Designing a minibinder for an MmcQ/YjbR family DNA-binding protein

The starting design is a 63-residue, three-helix binder set against an MmcQ/YjbR family DNA-binding protein. No experiments stand behind the structures or outcomes here; all are predictions.

Target sequence: MSDSDTLRELALALPHTSERSSYGTPRFRVKDKLFARLKEDGVTAAIRMNMDQREVFCAAEPEKYHYTPHYAGSPMVLVTLAAVSREEMENLLLEAWLFVAPKRVRDEFAATLAANATTQE

Starting binder: SEERKREVRARLALQREARRLAKEGYSFSEIIEIVDEIAEEEGLPEEIVYRAIIFLAFIIVRQ

The predicted pose of the binder on its target:
């Protein structure tokens, strides 16, 4: 299961990603665009997610995903870290990164992944 | 909207199928052909297919 160290490790593994602590909590950005942050409670992450996908996830797995009225109009989901596996966290962070990364950065990463995946055939 | 939620579910289903095929030992190229066929049969948008392929590549590389 995941925790704040898992969140940091997996977020920083993505290209062009940096960490800044604002107001005492870690925030992760790709080219200055925020895609994930640790909440002040140390056990919840706010992660970028399409709002339609957020509704699907929150309905299907409310023990993992929720949001509050503060986030209702924002493309963010609150993730209970202890309820989410490392693999699930990787997938969530990749989605969030893809959501906000500049097109050139995203497409370069996609091309690298495809080339590497083909080499492993 | 209900239409966009359906698109989300379709993308997630495609990603699950691609992951399953990868675990069964299909190559990246073979899985892309299968994903493309499913997407064509179901009329899925190109962006949905693109995202599914990125996830597939990511899964294969991290293995």
């Amino acid at each position: 299961m995941s925790d704040s160290d898992t969140l940091r490790e997996l977020a920083l593994a993505l290209p062009h990603t940096s960490e800044r602590s604002s107001y005492g909590t870690p925030r992760f950005r790709v080219k200055d665009k925020l895609f994930a942050r640790l909440k002040e409670d140390g056990v919840t992450a706010a992660i970028r997610m399409n709002m339609d996908q957020r509704e699907v996830f929150c309905a299907a797995e409310p023990e993992k995903y929720h949001y509050t009225p503060h986030y209702a109009g924002s493309p963010m989901v609150l993730v209970t870290l202890a309820a989410v596996s490392r693999e699930e966290m990787e997938n969530l962070l990749l989605e969030a990164w893809l959501f906000v990364a500049p097109k050139r950065v995203r497409d370069e990463f996609a091309a690298t992944l495809a080339a590497n995946a083909t080499t492993q055939e | 909207s209900e239409e966009r939620k359906r698109e989300v579910r379709a993308r997630l289903a495609l990603q699950r199928e691609a992951r399953r095929l990868a675990k069964e030992g299909y190559s990246f190229s073979e899985i892309i052909e299968i994903v493309d066929e499913i997407a064509e049969e179901e009329g899925l948008p190109e962006e949905i297919v693109y995202r599914a392929i990125i996830f597939l590549a990511f899964i294969i590389v991290r293995q």

The binder's first helix lies along target Asp52 to Phe57, the start of its second meets the target's C-terminus, and its third covers target Leu94, Leu98 and Leu113, near acidic Glu87 and Glu90. Each round replaces binder residues in the reference, the best design so far, initially the starting design.

1. Q: Gln15 grazes target Glu95, Phe28 rests on target Ala114, Ala117 and Glu121, and Arg62 pairs with target Glu87 and Glu90. Following Gln15 to Ile, Phe28 to Leu and Arg62 to Tyr, how does the binder compare with the reference? A: It is predicted to bind far worse. No reliable pose emerges; losing a positive charge beside two glutamates may contribute.

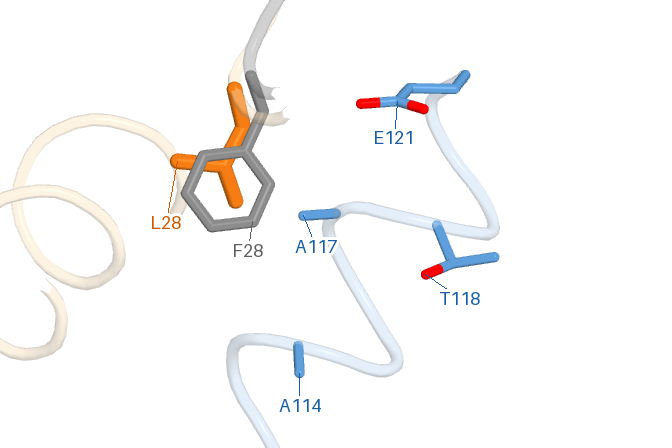
Phe28 to Leu near target Ala114, Ala117 and Glu121, with the old side chain gray, the new one orange and target residues blue. In every panel, a dashed line is a polar contact in that particular model; a bond that most other predictions lack is treated as absent in the text.

2. Q: Ser29 hydrogen-bonds to target Glu121, while Ala57 and Ile60 touch target Leu113 and Ala117 respectively. Which binds more strongly, the reference or a variant with Ser29 to Arg, Ala57 to Ile and Ile60 to Phe? A: The reference, by a wide predicted margin. The variant has no dependable placement, perhaps because larger side chains crowd the target's last helix.

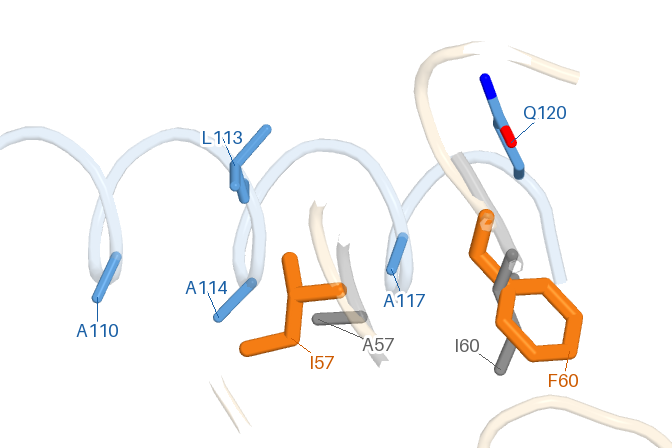
Ala57 to Ile and Ile60 to Phe near target Leu113, Ala114 and Ala117.

3. Q: Arg51 has no lasting target contact, and Ala57 meets target Leu113. Could Arg51 to Tyr with Ala57 to Val weaken the interaction? A: Yes, greatly, in the prediction. The pose is uncertain, though branched valine may fit poorly where alanine sat.

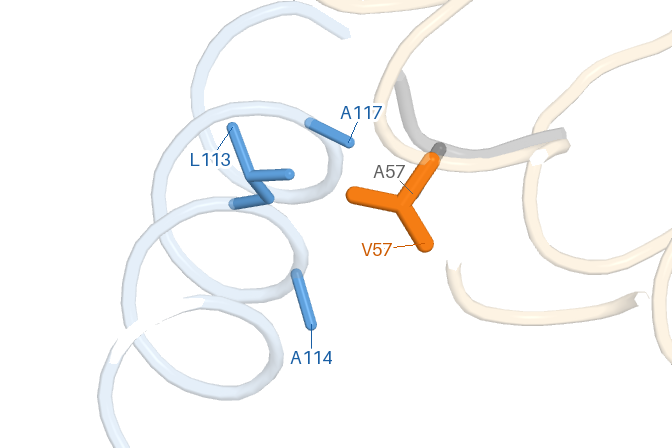
Ala57 to Val near target Leu113, Ala114 and Ala117.

4. Q: Phe28 covers target Ala114, Ala117 and Glu121, while Glu47 has no steady partner. Does binding rise after Phe28 to Leu and Glu47 to Met? A: No, predicted binding falls sharply. With no trustworthy pose, contacts cannot show which replacement matters.

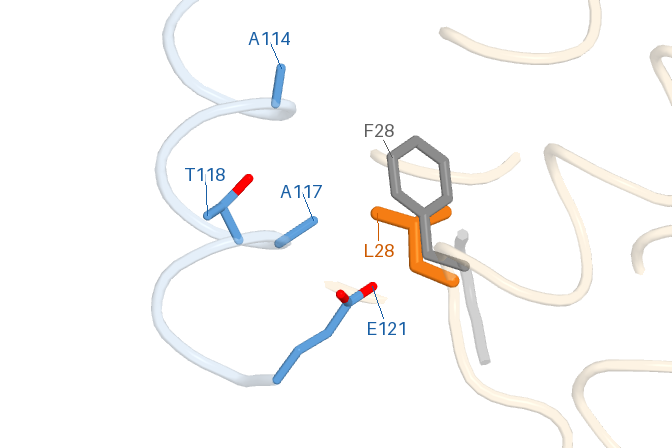
Phe28 to Leu near target Ala114, Ala117, Thr118 and Glu121.

5. Q: Arg9 leans on target Val56, Phe28 sits on the target's last helix, and Arg51 lacks a steady contact. Are Arg9 to Gln, Phe28 to Asn and Arg51 to Met a help, a hindrance or neither? A: A large predicted hindrance, with no settled pose. Polar asparagine may suit the target's alanines poorly, and two positive charges also disappear.

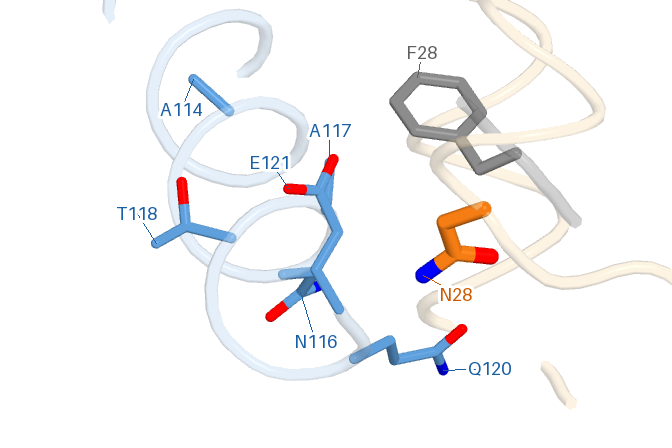
Phe28 to Asn near target Ala114, Ala117 and Glu121.

6. Q: Loop residue Ser27 touches target Glu121, and Ile60 rests on target Ala117. Ser27 to Lys with Ile60 to Asn: keep or toss? A: Toss; predicted binding worsens. Lys27 still touches Glu121 but forms no salt bridge, and Asn60 only brushes Ala117, suggesting lost nonpolar packing.

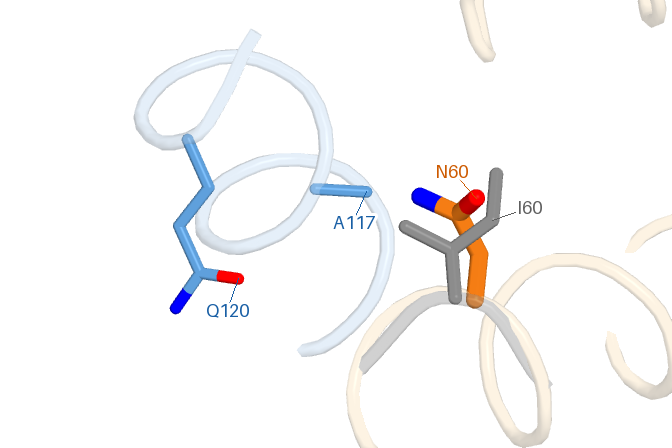
Ile60 to Asn near target Ala117 and Gln120.

7. Q: Arg4 lies against target Asp52, and Ile59, on the third helix, has no regular partner. Following Arg4 to Lys and Ile59 to Arg, how does the binder compare? A: It is predicted to bind better and becomes the reference. Lys4 retains the Asp52 contact, while Arg59 forms salt bridges with target Glu87 and Glu90 and hydrogen-bonds to target Asn91. Matching this acidic patch probably explains the gain, though neither replacement is tested alone.

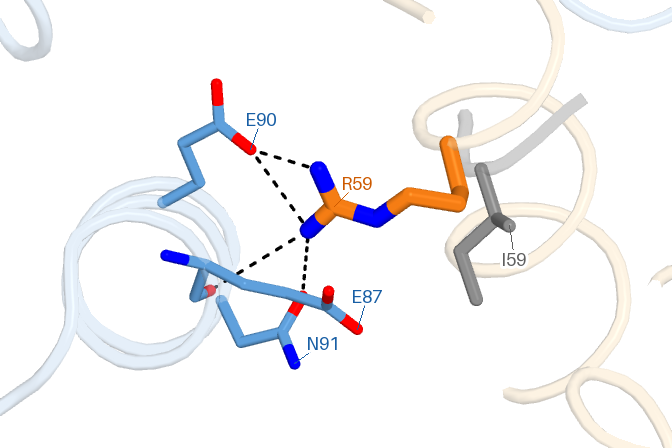
Ile59 to Arg near target Glu87, Glu90 and Asn91.

8. Q: Phe55 spans target Asn91, Leu94, Glu95 and Leu98, Ala57 meets target Leu113, and Arg59 engages the acidic patch. How does a variant with Phe55 to Tyr, Ala57 to Val and Arg59 to Val rank? A: The reference is predicted to bind far more strongly. The variant cannot be placed reliably; valine's inability to form Arg59's salt bridges is one plausible cause.

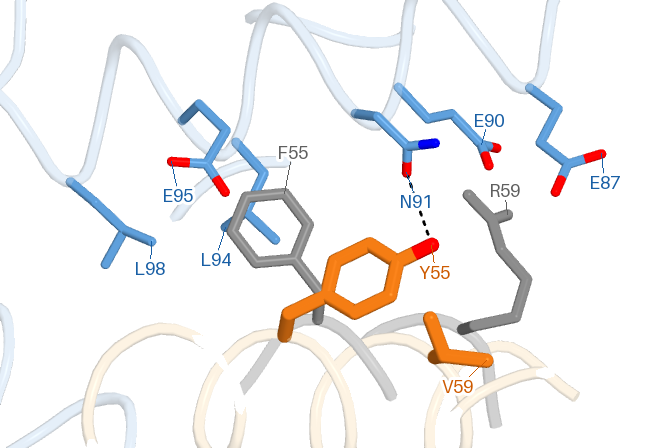
Phe55 to Tyr and Arg59 to Val near target Glu87, Glu90, Asn91 and Leu94.

9. Q: Leu12 touches target Phe57, Phe58 nestles among target Leu14, Glu90, Leu94, Phe109 and Leu113, and Arg59 bridges target Glu87 and Glu90. Could Leu12 to Val, Phe58 to Tyr and Arg59 to Ile weaken the interaction? A: Yes, it is predicted to weaken. Val12 keeps its contact and Tyr58 all but Glu90, whereas Ile59 holds none, making the lost arginine the likeliest cause.

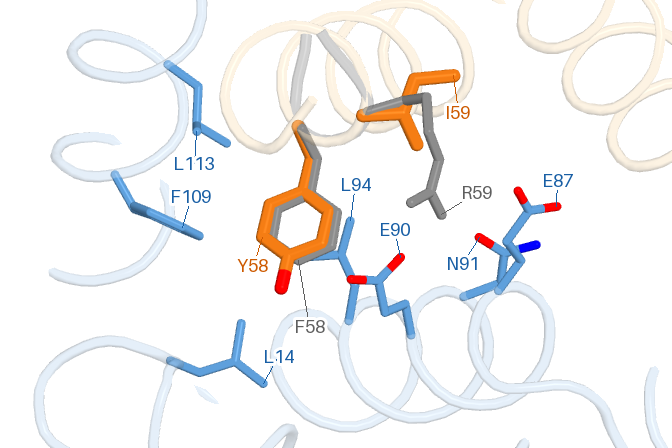
Phe58 to Tyr and Arg59 to Ile near target Leu14, Glu87, Glu90, Leu94 and Phe109.

10. Q: Arg11 bonds with target Gln53 and Glu95, Phe55 spans target Asn91 to Leu98, and Phe58 occupies the pocket by target Phe109. Does binding rise after Arg11 to Lys, Phe55 to Val and Phe58 to Tyr? A: Yes, predicted binding rises, and all three carry forward. Lys11 keeps both partners, and Tyr58 retains the nonpolar contacts. Val55 releases target Leu98, which binder Arg51 now touches, while binder Glu47 and Tyr50 reach target Arg106. The smaller valine may let the third helix settle differently.

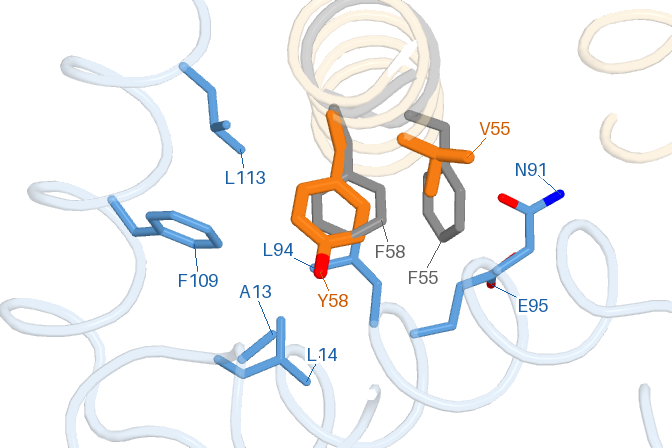
Phe58 to Tyr and Phe55 to Val near target Leu14, Asn91, Leu94 and Phe109.

11. Q: Val55 touches target Asn91, Leu94 and Glu95, Ala57 meets target Leu113, and Arg59 pairs with the acidic patch. What is the verdict on Val55 to Pro, Ala57 to Val and Arg59 to Phe? A: A major predicted hindrance. Val57 still meets Leu113, but Pro55 shifts to target Leu94 and Leu98, and Phe59 merely skims target Glu87. Lost salt bridges and a helix-disrupting proline could both contribute.

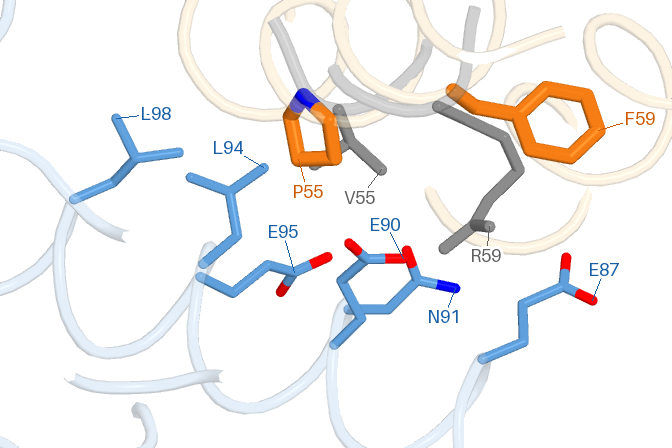
Val55 to Pro and Arg59 to Phe near target Glu87, Glu90, Leu94 and Leu98.

12. Q: Val8 sits on target Asp52, Gln53 and Val56, Arg19 pairs with target Glu87, and Ile60 touches target Ala117. Val8 to Pro, Arg19 to Tyr and Ile60 to Tyr: keep or toss? A: Toss; predicted binding is much worse. All three keep their neighbors, but Tyr19 forms no salt bridge. Binder Ser1, Lys5 and Lys11 lose contacts, suggesting that proline disturbs the first helix.

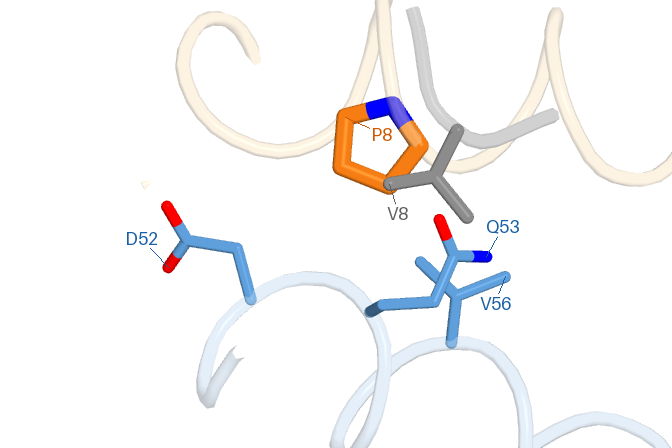
Val8 to Pro near target Asp52, Gln53 and Val56.

13. Q: Leu12 meets target Phe57, Val55 lies by target Leu94, and Val61 touches target Leu113, Asn116 and Ala117. Following Leu12 to Phe, Val55 to Gly and Val61 to Leu, how does the binder compare? A: It is predicted to bind far worse. Phe12 keeps its partner, but Gly55 hardly reaches Leu94 and Leu61 retains only Leu113. Thinner packing and glycine's flexibility probably loosen the third helix.

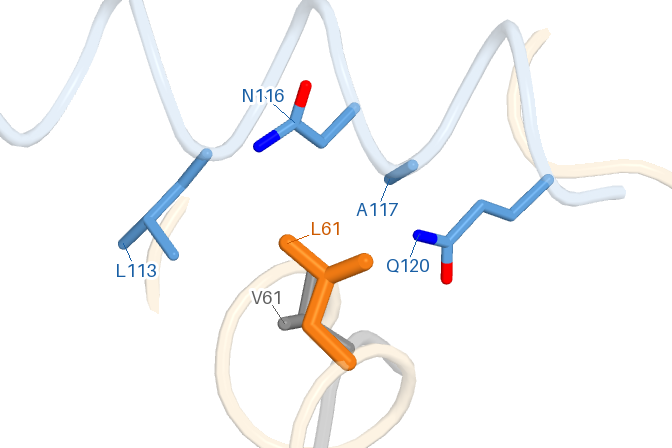
Val61 to Leu near target Leu113, Asn116 and Ala117.

14. Q: Phe28 covers target Ala114 and Ala117, Tyr50 touches target Arg106 and Ala110 and hydrogen-bonds to target Asp107, and Ile54 meets target Leu98 and Ala110. How does a variant with Phe28 to Leu, Tyr50 to Phe and Ile54 to Val rank? A: Their predicted binding looks about equivalent, and the reference stays. Leu28 loses Ala117 and Phe50 loses the hydrogen bond, but Val54 adds target Leu94 and binder Arg51 pairs with target Glu95, perhaps compensating. Leu28 is therefore tolerable in this setting.

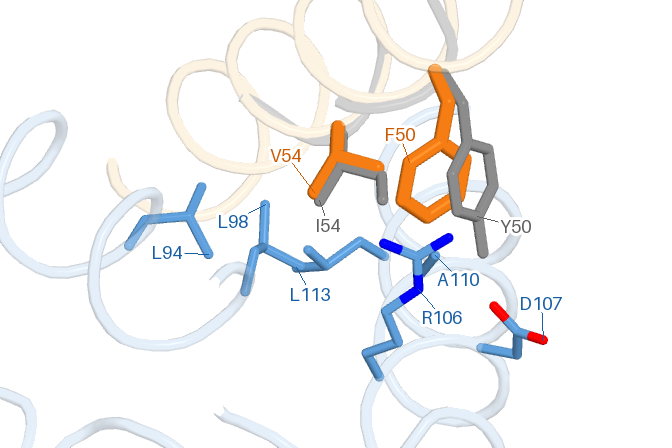
Ile54 to Val and Tyr50 to Phe near target Leu94, Leu98, Asp107 and Ala110.

15. Q: Val8 sits on target Asp52, Gln53 and Val56, Phe28 covers target Ala114 and Ala117, and Ile32 has no steady target contact. Could Val8 to Tyr, Phe28 to Tyr and Ile32 to Leu weaken the interaction? A: Unlikely; predicted binding strengthens, making this the reference. Tyr8 trades Val56 for target Asn50, and Leu32 stays clear of the target. Tyr28 adds target Glu121, which binder Ser27 and Ser29 also engage. Tyrosine's polar-tipped ring may suit these partly polar edges.

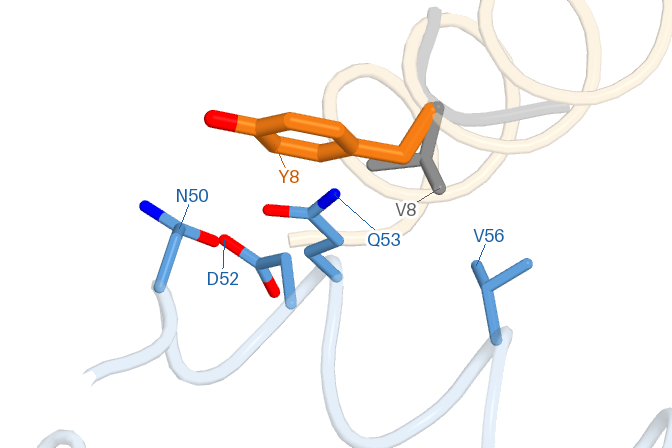
Val8 to Tyr near target Asn50, Asp52, Gln53 and Val56.

16. Q: Tyr26 and Glu33 lack steady target contacts, and Ala57 meets target Leu113. Does binding rise after Tyr26 to Val, Glu33 to Ser and Ala57 to Tyr? A: No, predicted binding falls steeply. Val26 and Ser33 gain no partners. Tyr57 spreads onto target Ala114 and Ala117 while binder Tyr28 loses both, so the new ring probably displaces it.

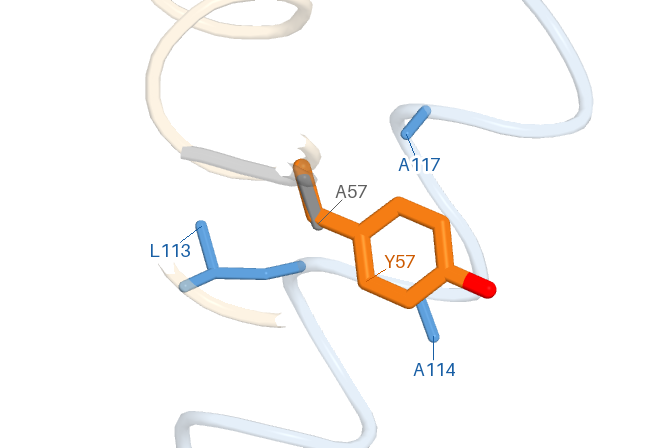
Ala57 to Tyr near target Leu113, Ala114 and Ala117.

The best design overall comes from round 15 and includes the replacements from rounds 7 and 10. It has a confidently modelled interface and is predicted to bind far better than the start.

Final binder: SEEKKREYRAKLALQREARRLAKEGYSYSEILEIVDEIAEEEGLPEEIVYRAIIVLAYRIVRQ

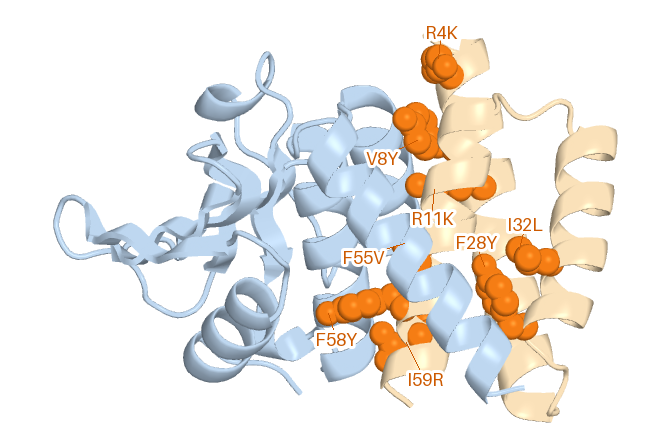
The final complex, with the target pale blue, the binder pale orange and side chains differing from the start as orange spheres.

The predictions favor a third helix that packs closely on the target's nonpolar surface: binder Ile54 and Val55 by target Leu98 and Leu94, an aromatic ring at 58 by target Leu14 and Phe109, and Ile60 and Val61 by target Ala117. They favor positive charge facing target Glu87 and Glu90, especially binder Arg59, supported by Arg19 and Arg62. At the edges, they favor binder Tyr8 near target Asp52, and Tyr28 and Ser29 near target Glu121.

They disfavor enlarging binder Ala57, uncharged residues at 59, polar or aromatic replacements at 60, and proline or glycine at the helical positions tried. Every round combines replacements, so these single-position preferences remain inferences.